# Nanobody design against an Acinetobacter immunity protein

The target is a contact-dependent growth inhibition system immunity protein from Acinetobacter.

Target sequence: MKHVNVYFNSQYIEVTAWNDGGCWLLNLDFEPIKLSTNVKNKILGESIQIALNAGKNMPPENVKNILFSPELDSLMTERDKKLMAEFGYKSKKTLFKPMRKVSITYINDTYKISPSHQDGLDYSFT

Starting nanobody (VHH), numbered sequentially along the chain: QVQLVESGGGLVQAGGSLRLSCAASGYIDSNSVRGWYRQAPGKERELVAGIIIANDMTYYADSVKGRFTISRDNAKNTVYLQMNSLKPEDTAVYYCAAKVLGFGYSKYWGQGTQVTVSS

Co-folded model of the target and the binder:
Amino acid sequence: MKHVNVYFNSQYIEVTAWNDGGCWLLNLDFEPIKLSTNVKNKILGESIQIALNAGKNMPPENVKNILFSPELDSLMTERDKKLMAEFGYKSKKTLFKPMRKVSITYINDTYKISPSHQDGLDYSFT
Amino acid sequence: QVQLVESGGGLVQAGGSLRLSCAASGYIDSNSVRGWYRQAPGKERELVAGIIIANDMTYYADSVKGRFTISRDNAKNTVYLQMNSLKPEDTAVYYCAAKVLGFGYSKYWGQGTQVTVSS
């Protein structure tokens, strides 16, 4: 399976790639594609395809060591801090409260597109 | 806005069993992991068992493998730890945790429930 999350608000669109480890893990080797909110649909679609192609399959032993370690907590926290600094936001709440997400999953020659919603500082998406 | 609440702790004799429950209030995304940790006096908190919500893949500490079973009930948003063949060294405060795996990464802890195993 291949997976992309597209994060967006009134000011920007960010296309991110994810690895398959039985759950979705951020691909830290992929530089997120940043687009203006006025981007043409063709360019957005091409950016999503580039990010879908970047996804990797992760060995089960690596997934266990990552998922339940404090190192994951630090990596994800640092990524959120980088995003806040890049877009000039002072806190995770001010960055993520107005932000929306669309998930694109590619499996068996089919695209599944899933919108989501946010609640508080928990930015869990379907 | 997610709150985790443990229950089912208590005092039990060695060789006995307990079942811990961890109910979550509020939405937890399916791209998440749930786990049980424990902390004995004077020791660091350690992973006991974990489960990947998306595919039910489970993980256990070597010290509990074959004795403890993690499971979940999706309809109740609840994770369980079945603890069998309990030993005095299992005495600890048991915490449930949830990790949401995305931007806006979130980690939630319960308040803890005491498990005491007497000889």

Every structure and binding outcome here is a computed prediction, not a measurement.

## CDR3 and the neighboring loops

Trial 1. Swapping in N31W+G104D+Y105R is predicted to leave a far weaker binder. In the starting design, binder Asn31 hydrogen-bonds to the backbone of target Trp24, the Gly104 backbone bonds to target Asp80, and Tyr105 rests against target Asp73 and Met76. The variant cannot be placed reliably. An acid near Asp80 and the loss of the tyrosine ring are both plausible causes. The starting design remains the template, the best design so far, on which each trial is built.

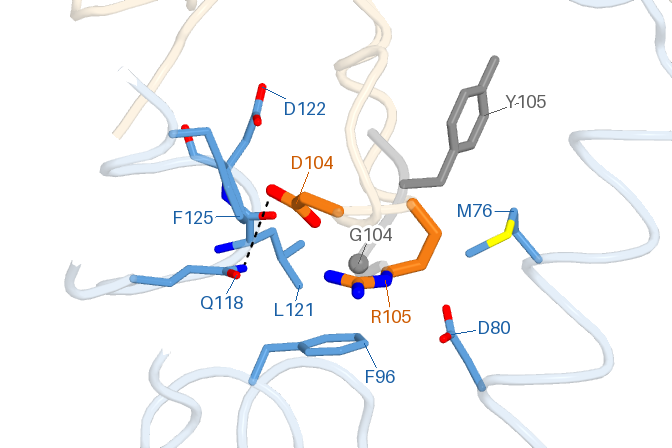
Y105R and G104D near target Met76, Asp80 and Phe96, with old side chains gray, new ones orange and target residues blue. Each close-up shows one of several predicted models, with close polar atoms joined by dashes; the text goes by what most predictions agree on, which may be fewer bonds.

Trial 2. The prediction for V33F+L101K is strongly affinity-reducing. Binder Val33 lies against target Leu67 and Phe68, and binder Leu101 against target Cys23 and Leu67. No dependable complex emerges after the swaps. Phenylalanine may crowd this nonpolar patch, or lysine may bring a charge that is costly to bury there.

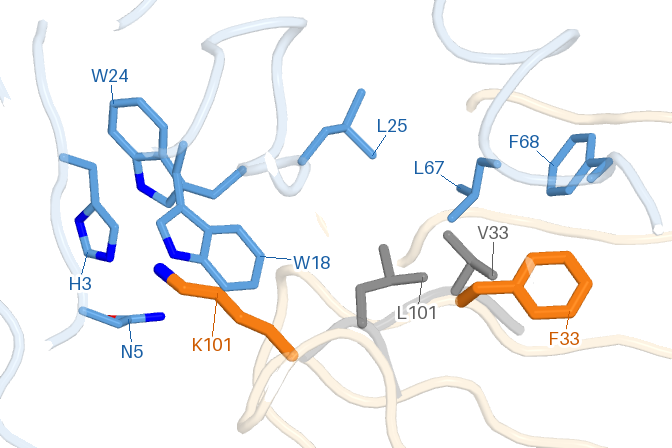
L101K and V33F with target Trp18, Leu25, Leu67 and Phe68.

Trial 3. When G104L+Y105F is modeled, the complex is about as stable as before. Binder Leu104 packs against target Asp80 where glycine makes a backbone hydrogen bond. Binder Phe105 loses the hydrogen bond to target Asp73 but still packs against it and Met76, suggesting that the ring matters more than the hydroxyl. A tie leaves the template unchanged.

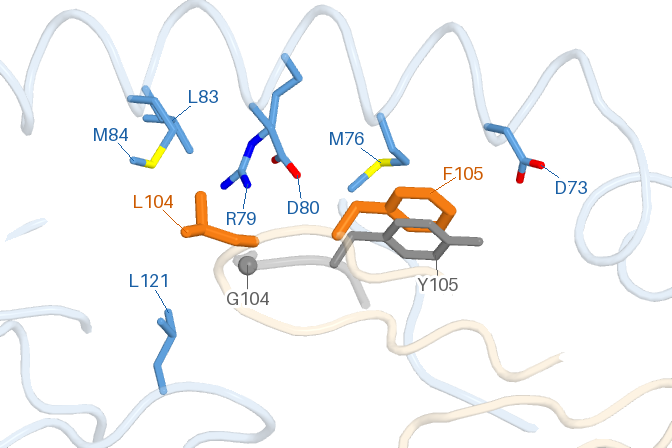
Y105F and G104L with target Asp73, Met76 and Asp80.

Trial 4. Introducing G50R+G102L is expected to weaken binding greatly. Binder Gly50 only grazes target Phe68, and Gly102 only grazes target Trp18 and Met76. Such light contact need not mean there is room for a large side chain. Crowding is a reasonable guess, but the variant has no trustworthy pose in which to check it.

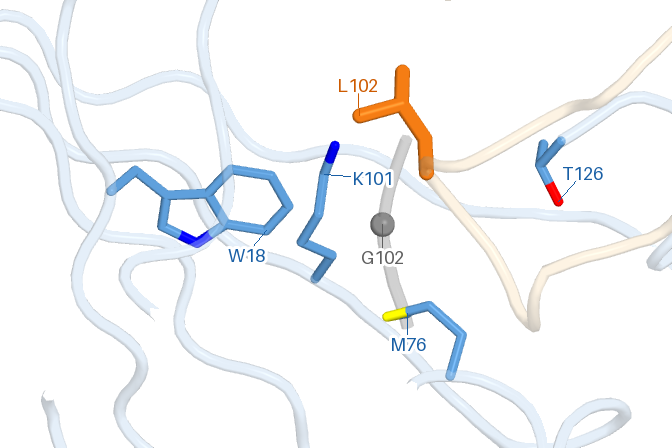
G102L with target Trp18, Met76, Lys101 and Thr126.

Trial 5. N31D+F103I is computed to be roughly affinity-neutral. Binder Asp31 gives up the hydrogen bond and packing at target Trp24 and only brushes target Lys101. Binder Ile103 keeps phenylalanine's contacts with target Tyr7 and Phe96, exchanging Arg79 for Leu83. In this template, neither the Trp24 contact nor a ring at position 103 appears essential.

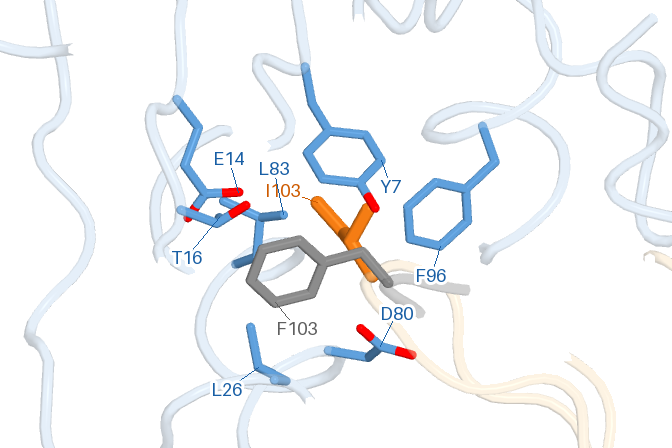
F103I with target Tyr7, Leu83 and Phe96.

Trial 6. When I28V+R34Q+I52R is modeled, the complex is destabilized. Binder positions 28 and 34 make little or no contact either way. Binder Arg52 keeps isoleucine's packing against target Cys23 and Leu67 and adds Leu25, but binder Asn31, Asn55 and Tyr59 lose packing against target Trp24, Gly22 and Lys64, respectively. A long, charged residue on this nonpolar surface may unsettle its neighbors.

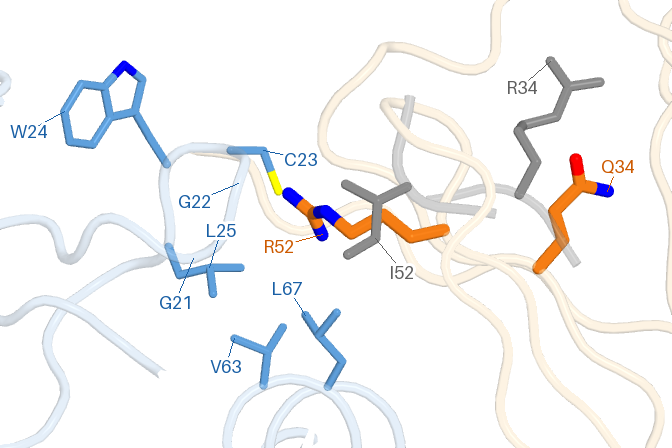
I52R and R34Q with target Cys23, Leu25 and Leu67.

## Along the CDR3 loop

Trial 7. Swapping in I52L+F103Y+Y108H is predicted to leave an about equally good binder. Binder Leu52 meets target Cys23 and Leu67 just as isoleucine does, and His108 scarcely reaches target Asp122. Binder Tyr103 retains the old ring's contacts and adds packing against target Leu83 and Glu14, with a hydrogen bond to the latter. Packing lost at binder Asn55 and Tyr59 may offset these gains.

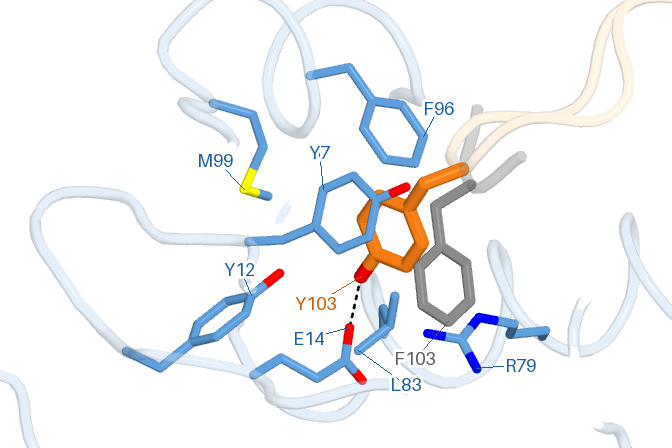
F103Y with target Tyr7, Glu14, Arg79 and Phe96.

Trial 8. The prediction for L101M+F103Q is essentially affinity-neutral. Binder Met101 stays on target Leu67 and trades Cys23 for Leu72. Binder Gln103 keeps target Tyr7 and Phe96, loses Arg79 and hydrogen-bonds to Glu14, while binder Asn31 loses its bond to target Trp24. The site around position 103 seems to accept polar as well as nonpolar groups.

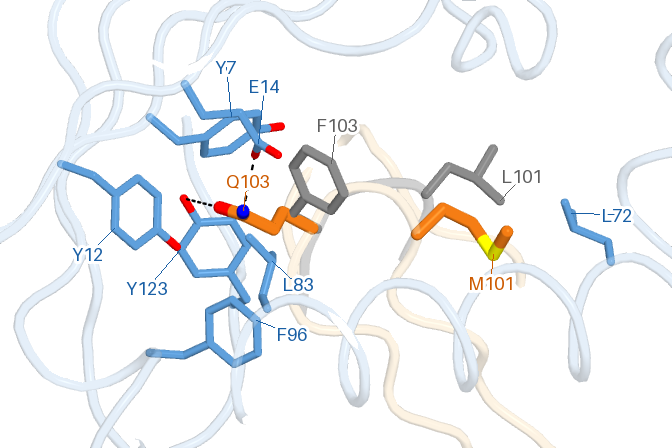
F103Q and L101M with target Tyr7, Glu14, Leu72 and Phe96.

Trial 9. When K99H+S106M is modeled, the stability of the complex hardly changes. Binder Lys99 forms a salt bridge with target Asp73 and bonds to the backbone of Leu67 and Ser69, whereas histidine only skims Leu67. Binder Met106, unlike serine, packs against target Asp122 and Tyr123, and binder Tyr108 gains a bond to the Asp122 backbone. The tie may conceal a loss balanced by a gain.

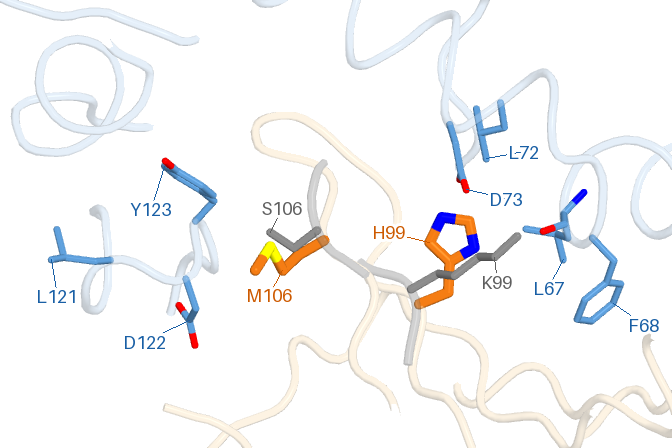
K99H and S106M with target Leu67, Asp73, Asp122 and Tyr123.

Trial 10. Introducing L101W+G104T+Y108E is expected to leave binding much the same. Binder Trp101 leaves target Cys23 and spreads over Leu25, Leu67, Leu72 and Met76. Binder Thr104 replaces a backbone hydrogen bond with packing against target Asp80 and Lys92, and position 108 still has no lasting contact. A large nonpolar residue evidently fits at 101, although the wider contact brings no net benefit in this combination.

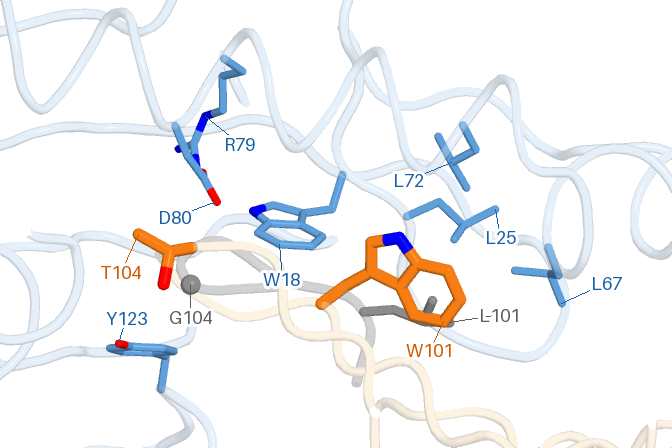
L101W and G104T with target Leu25, Leu67, Leu72 and Asp80.

Trial 11. R34N+G104Q is computed to be affinity-enhancing. Binder residue 34 remains at the fringe of target Phe68, while Gln104 exchanges glycine's bond to target Asp80 for packing against Phe96. Binder Tyr37 and Tyr60 gain hydrogen bonds to target Phe68 and Lys64, respectively, and Leu101 reaches target Leu25, although Tyr105 loses its bond to target Lys92. Covering the Phe96 ring may help, but neither swap is tested alone. Both enter the template.

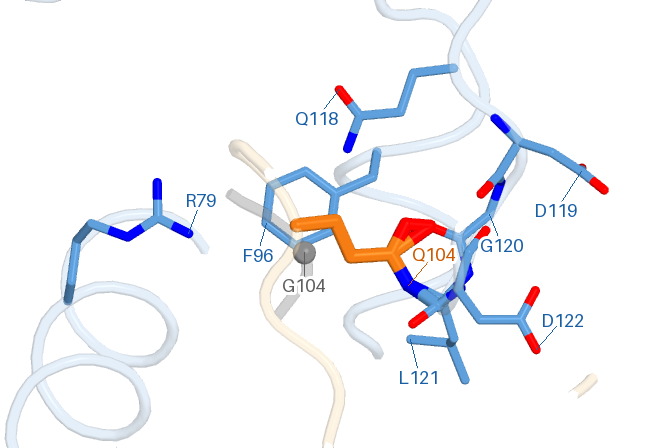
G104Q with target Arg79, Phe96 and Leu121.

Trial 12. When G102R+Q104V is modeled, the complex becomes less stable. Binder Val104 keeps target Phe96 and adds Lys92 and Leu95. Binder Arg102, for all its length, makes only glancing contacts, as glycine does. Binder Phe103 moves from target Thr16 and Phe96 to Leu95 and Met99, and binder Leu101 loses target Cys23. A bulky charge among largely nonpolar target residues may displace the loop.

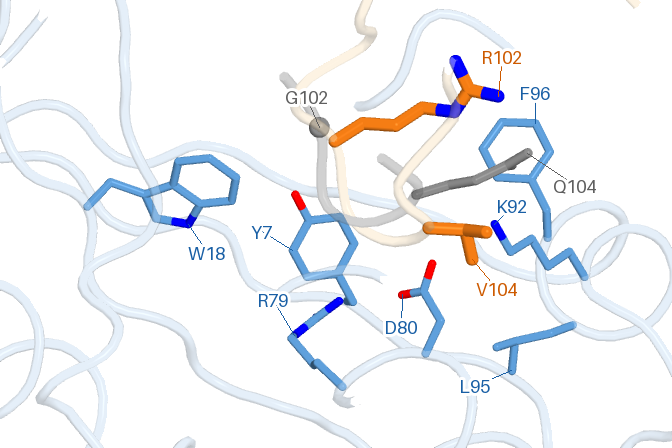
Q104V and G102R with target Tyr7, Trp18, Leu95 and Phe96.

## The target surfaces around Phe68 and Phe96

Trial 13. Swapping in N55L+Y105D is predicted to leave a much weaker binder. In the template, binder Asn55 touches target Gly22, while Tyr105 packs against target Leu72, Asp73 and Met76 and hydrogen-bonds to Asp73. The variant finds no convincing pose. Aspartate removes the ring and would set one acid beside another, a likely penalty, though N55L may contribute.

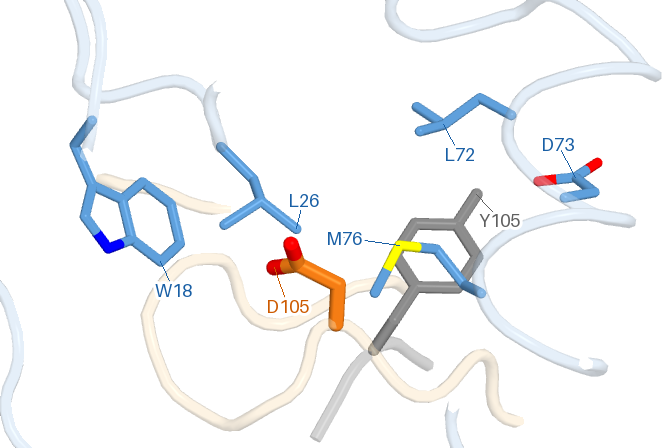
Y105D with target Leu72, Asp73 and Met76.

Trial 14. The prediction for Y59N+F103Y+Y108E is affinity-reducing. Binder Tyr59 spans target Pro60, Val63, Lys64 and Phe68, whereas asparagine reaches only Phe68. Binder Tyr103 gains hydrogen bonds to target Tyr12 and Glu14, and Glu108 stays unengaged. The pose shifts, taking binder Asn31 off target Trp24 and breaking the bond from binder Tyr37 to target Phe68. Because F103Y and Y108E each appear in earlier ties, suspicion falls on Y59N, although those ties involve a different template.

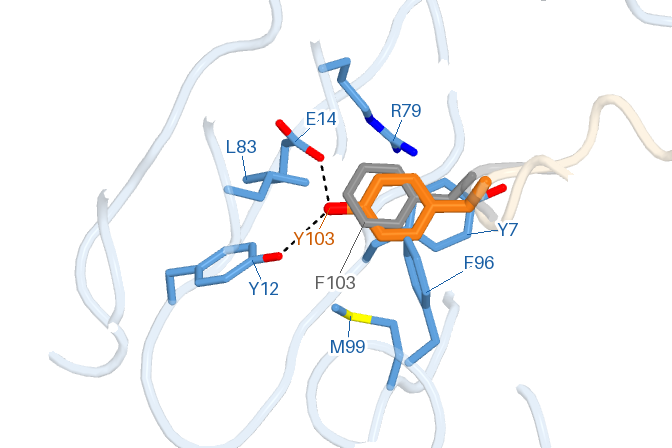
F103Y with target Tyr7, Tyr12, Glu14 and Arg79.

Trial 15. When Y27D+I28Q+Y59D is modeled, the complex is destabilized. Binder positions 27 and 28 lose faint contacts with target Tyr123 and Ser124. Binder Asp59 keeps target Lys64 and Phe68 but loses Pro60 and Val63. The pose shifts, and binder Tyr37, Tyr60 and Lys99 each lose hydrogen bonding. Together with trial 14, this suggests that a short polar residue is a poor substitute for the broad ring at 59.

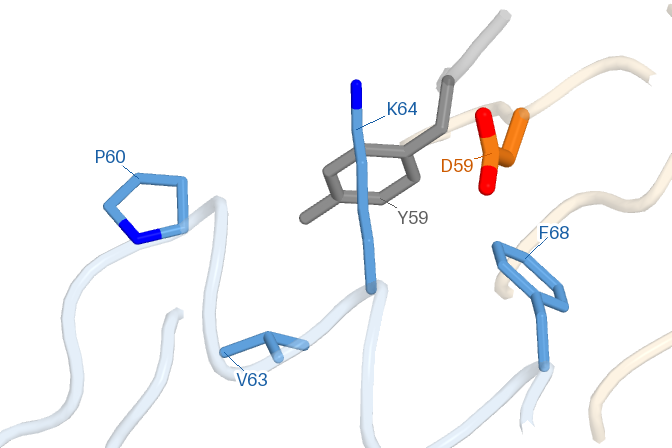
Y59D with target Pro60, Val63, Lys64 and Phe68.

Trial 16. Introducing V33T+Q104L is expected to give a stronger binder. Binder Thr33, similar in size to valine, keeps target Phe68 and adds Leu67. Binder Leu104 extends beyond target Phe96 to Asp80, Leu83, Lys92 and Leu95, plausibly burying more nonpolar surface. As the pose shifts, binder Asp29 forms a salt bridge with target Lys101 and Ile52 gains target Lys64 and Phe68, while Asn31 and Tyr37 lose their hydrogen bonds to the target. Leu104 also appears in the tie of trial 3, so any benefit probably depends on its surroundings. Both swaps join the template.

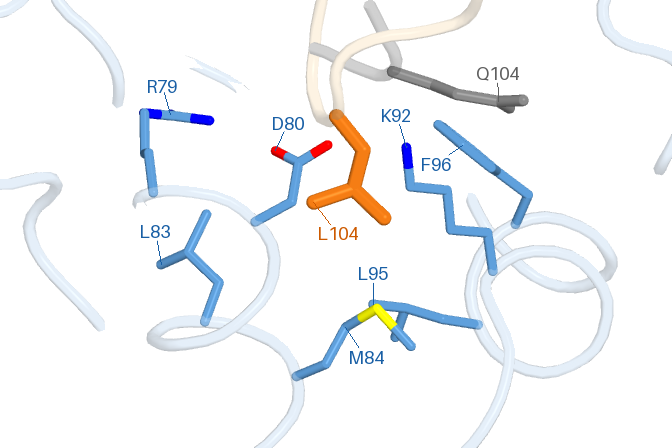
Q104L with target Asp80, Leu83, Lys92, Leu95 and Phe96.

Trial 17. M57L+G102S+S106L is computed to be affinity-enhancing. Binder Leu57 gives up methionine's contacts with target Pro60 and Lys64. Binder Ser102 makes a backbone hydrogen bond to target Tyr7, which glycine only brushes, and Leu106 packs against target Phe96 and Leu121, where serine hardly engages. The pose shifts again, returning binder Asn31 to target Trp24 but costing the Asp29 salt bridge and some packing by binder Thr33 and Leu101. The new CDR3 contacts may outweigh these losses, though no swap is isolated. All three pass into the template.

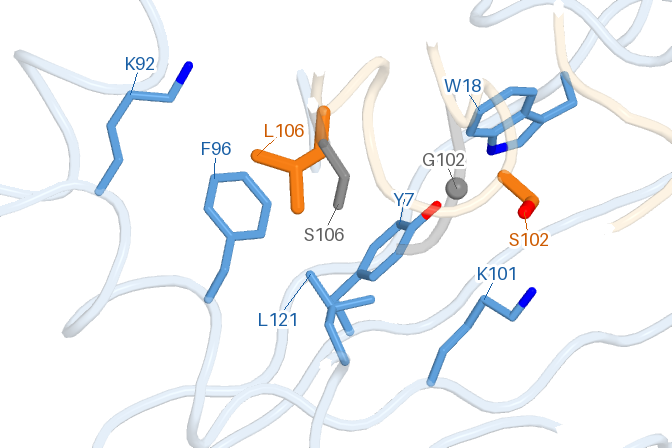
G102S and S106L with target Tyr7, Phe96 and Leu121, the old binder superimposed on the new pose.

Trial 18. When N34R+L57M is modeled, the complex is about equally stable. Both swaps restore starting residues. Binder Arg34, like asparagine, only skirts target Phe68. Binder Met57 packs against target Pro60, Glu61 and Lys64, while binder Phe103 and Leu106 lose target Leu121. The tie suggests that positions 34 and 57 matter little here, unless their effects cancel. The template keeps Asn34 and Leu57.

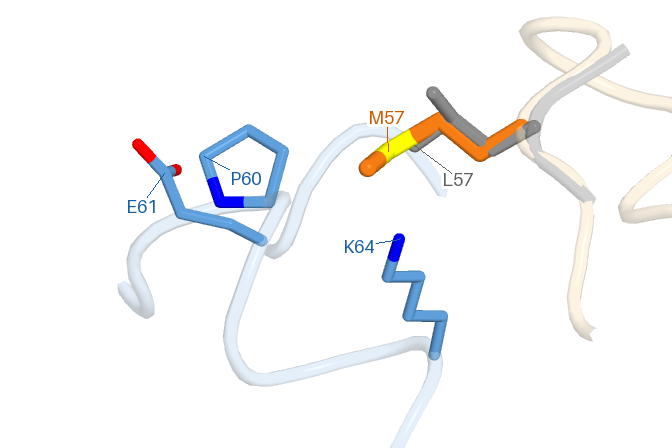
L57M with target Pro60, Glu61 and Lys64.

## The whole interface

The best design is the template from trial 17, which differs from the start by V33T+R34N+M57L+G102S+G104L+S106L. It is predicted to bind far better than the starting nanobody, and its interface is modeled with confidence.

Final sequence: QVQLVESGGGLVQAGGSLRLSCAASGYIDSNSTNGWYRQAPGKERELVAGIIIANDLTYYADSVKGRFTISRDNAKNTVYLQMNSLKPEDTAVYYCAAKVLSFLYLKYWGQGTQVTVSS

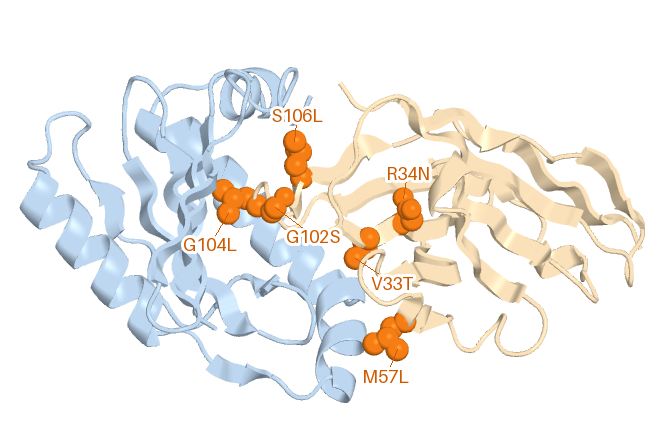
The final complex, with the target pale blue, the binder pale orange and side chains that differ from the start as orange spheres.

The predictions favor a largely nonpolar CDR3. Leucines at binder positions 104 and 106 share target Phe96, with Leu104 also reaching target Tyr7, Arg79 and Met99. An aromatic residue suits position 105, where tyrosine lies among target Trp18, Leu26, Leu67, Leu72 and Met76 and bonds to the Leu26 backbone. A small residue appears best at 102, beside target Tyr7, and a nonpolar one at 101, on target Leu67. Position 103 is more permissive. Binder Lys99 and Lys107 supply positive charge opposite target Asp73.

Outside CDR3, the models favor covering target Phe68 with a compact residue at binder position 33, aliphatic residues at 47 and 52, and tyrosine at 59, while binder Asn31 holds target Trp24. They disfavor designs with charge at binder positions 52, 101, 104 or 105, bulk at 31, 33, 50 or 102, or a short polar residue at 59. Each of these cautions is inferred from swaps made in combination.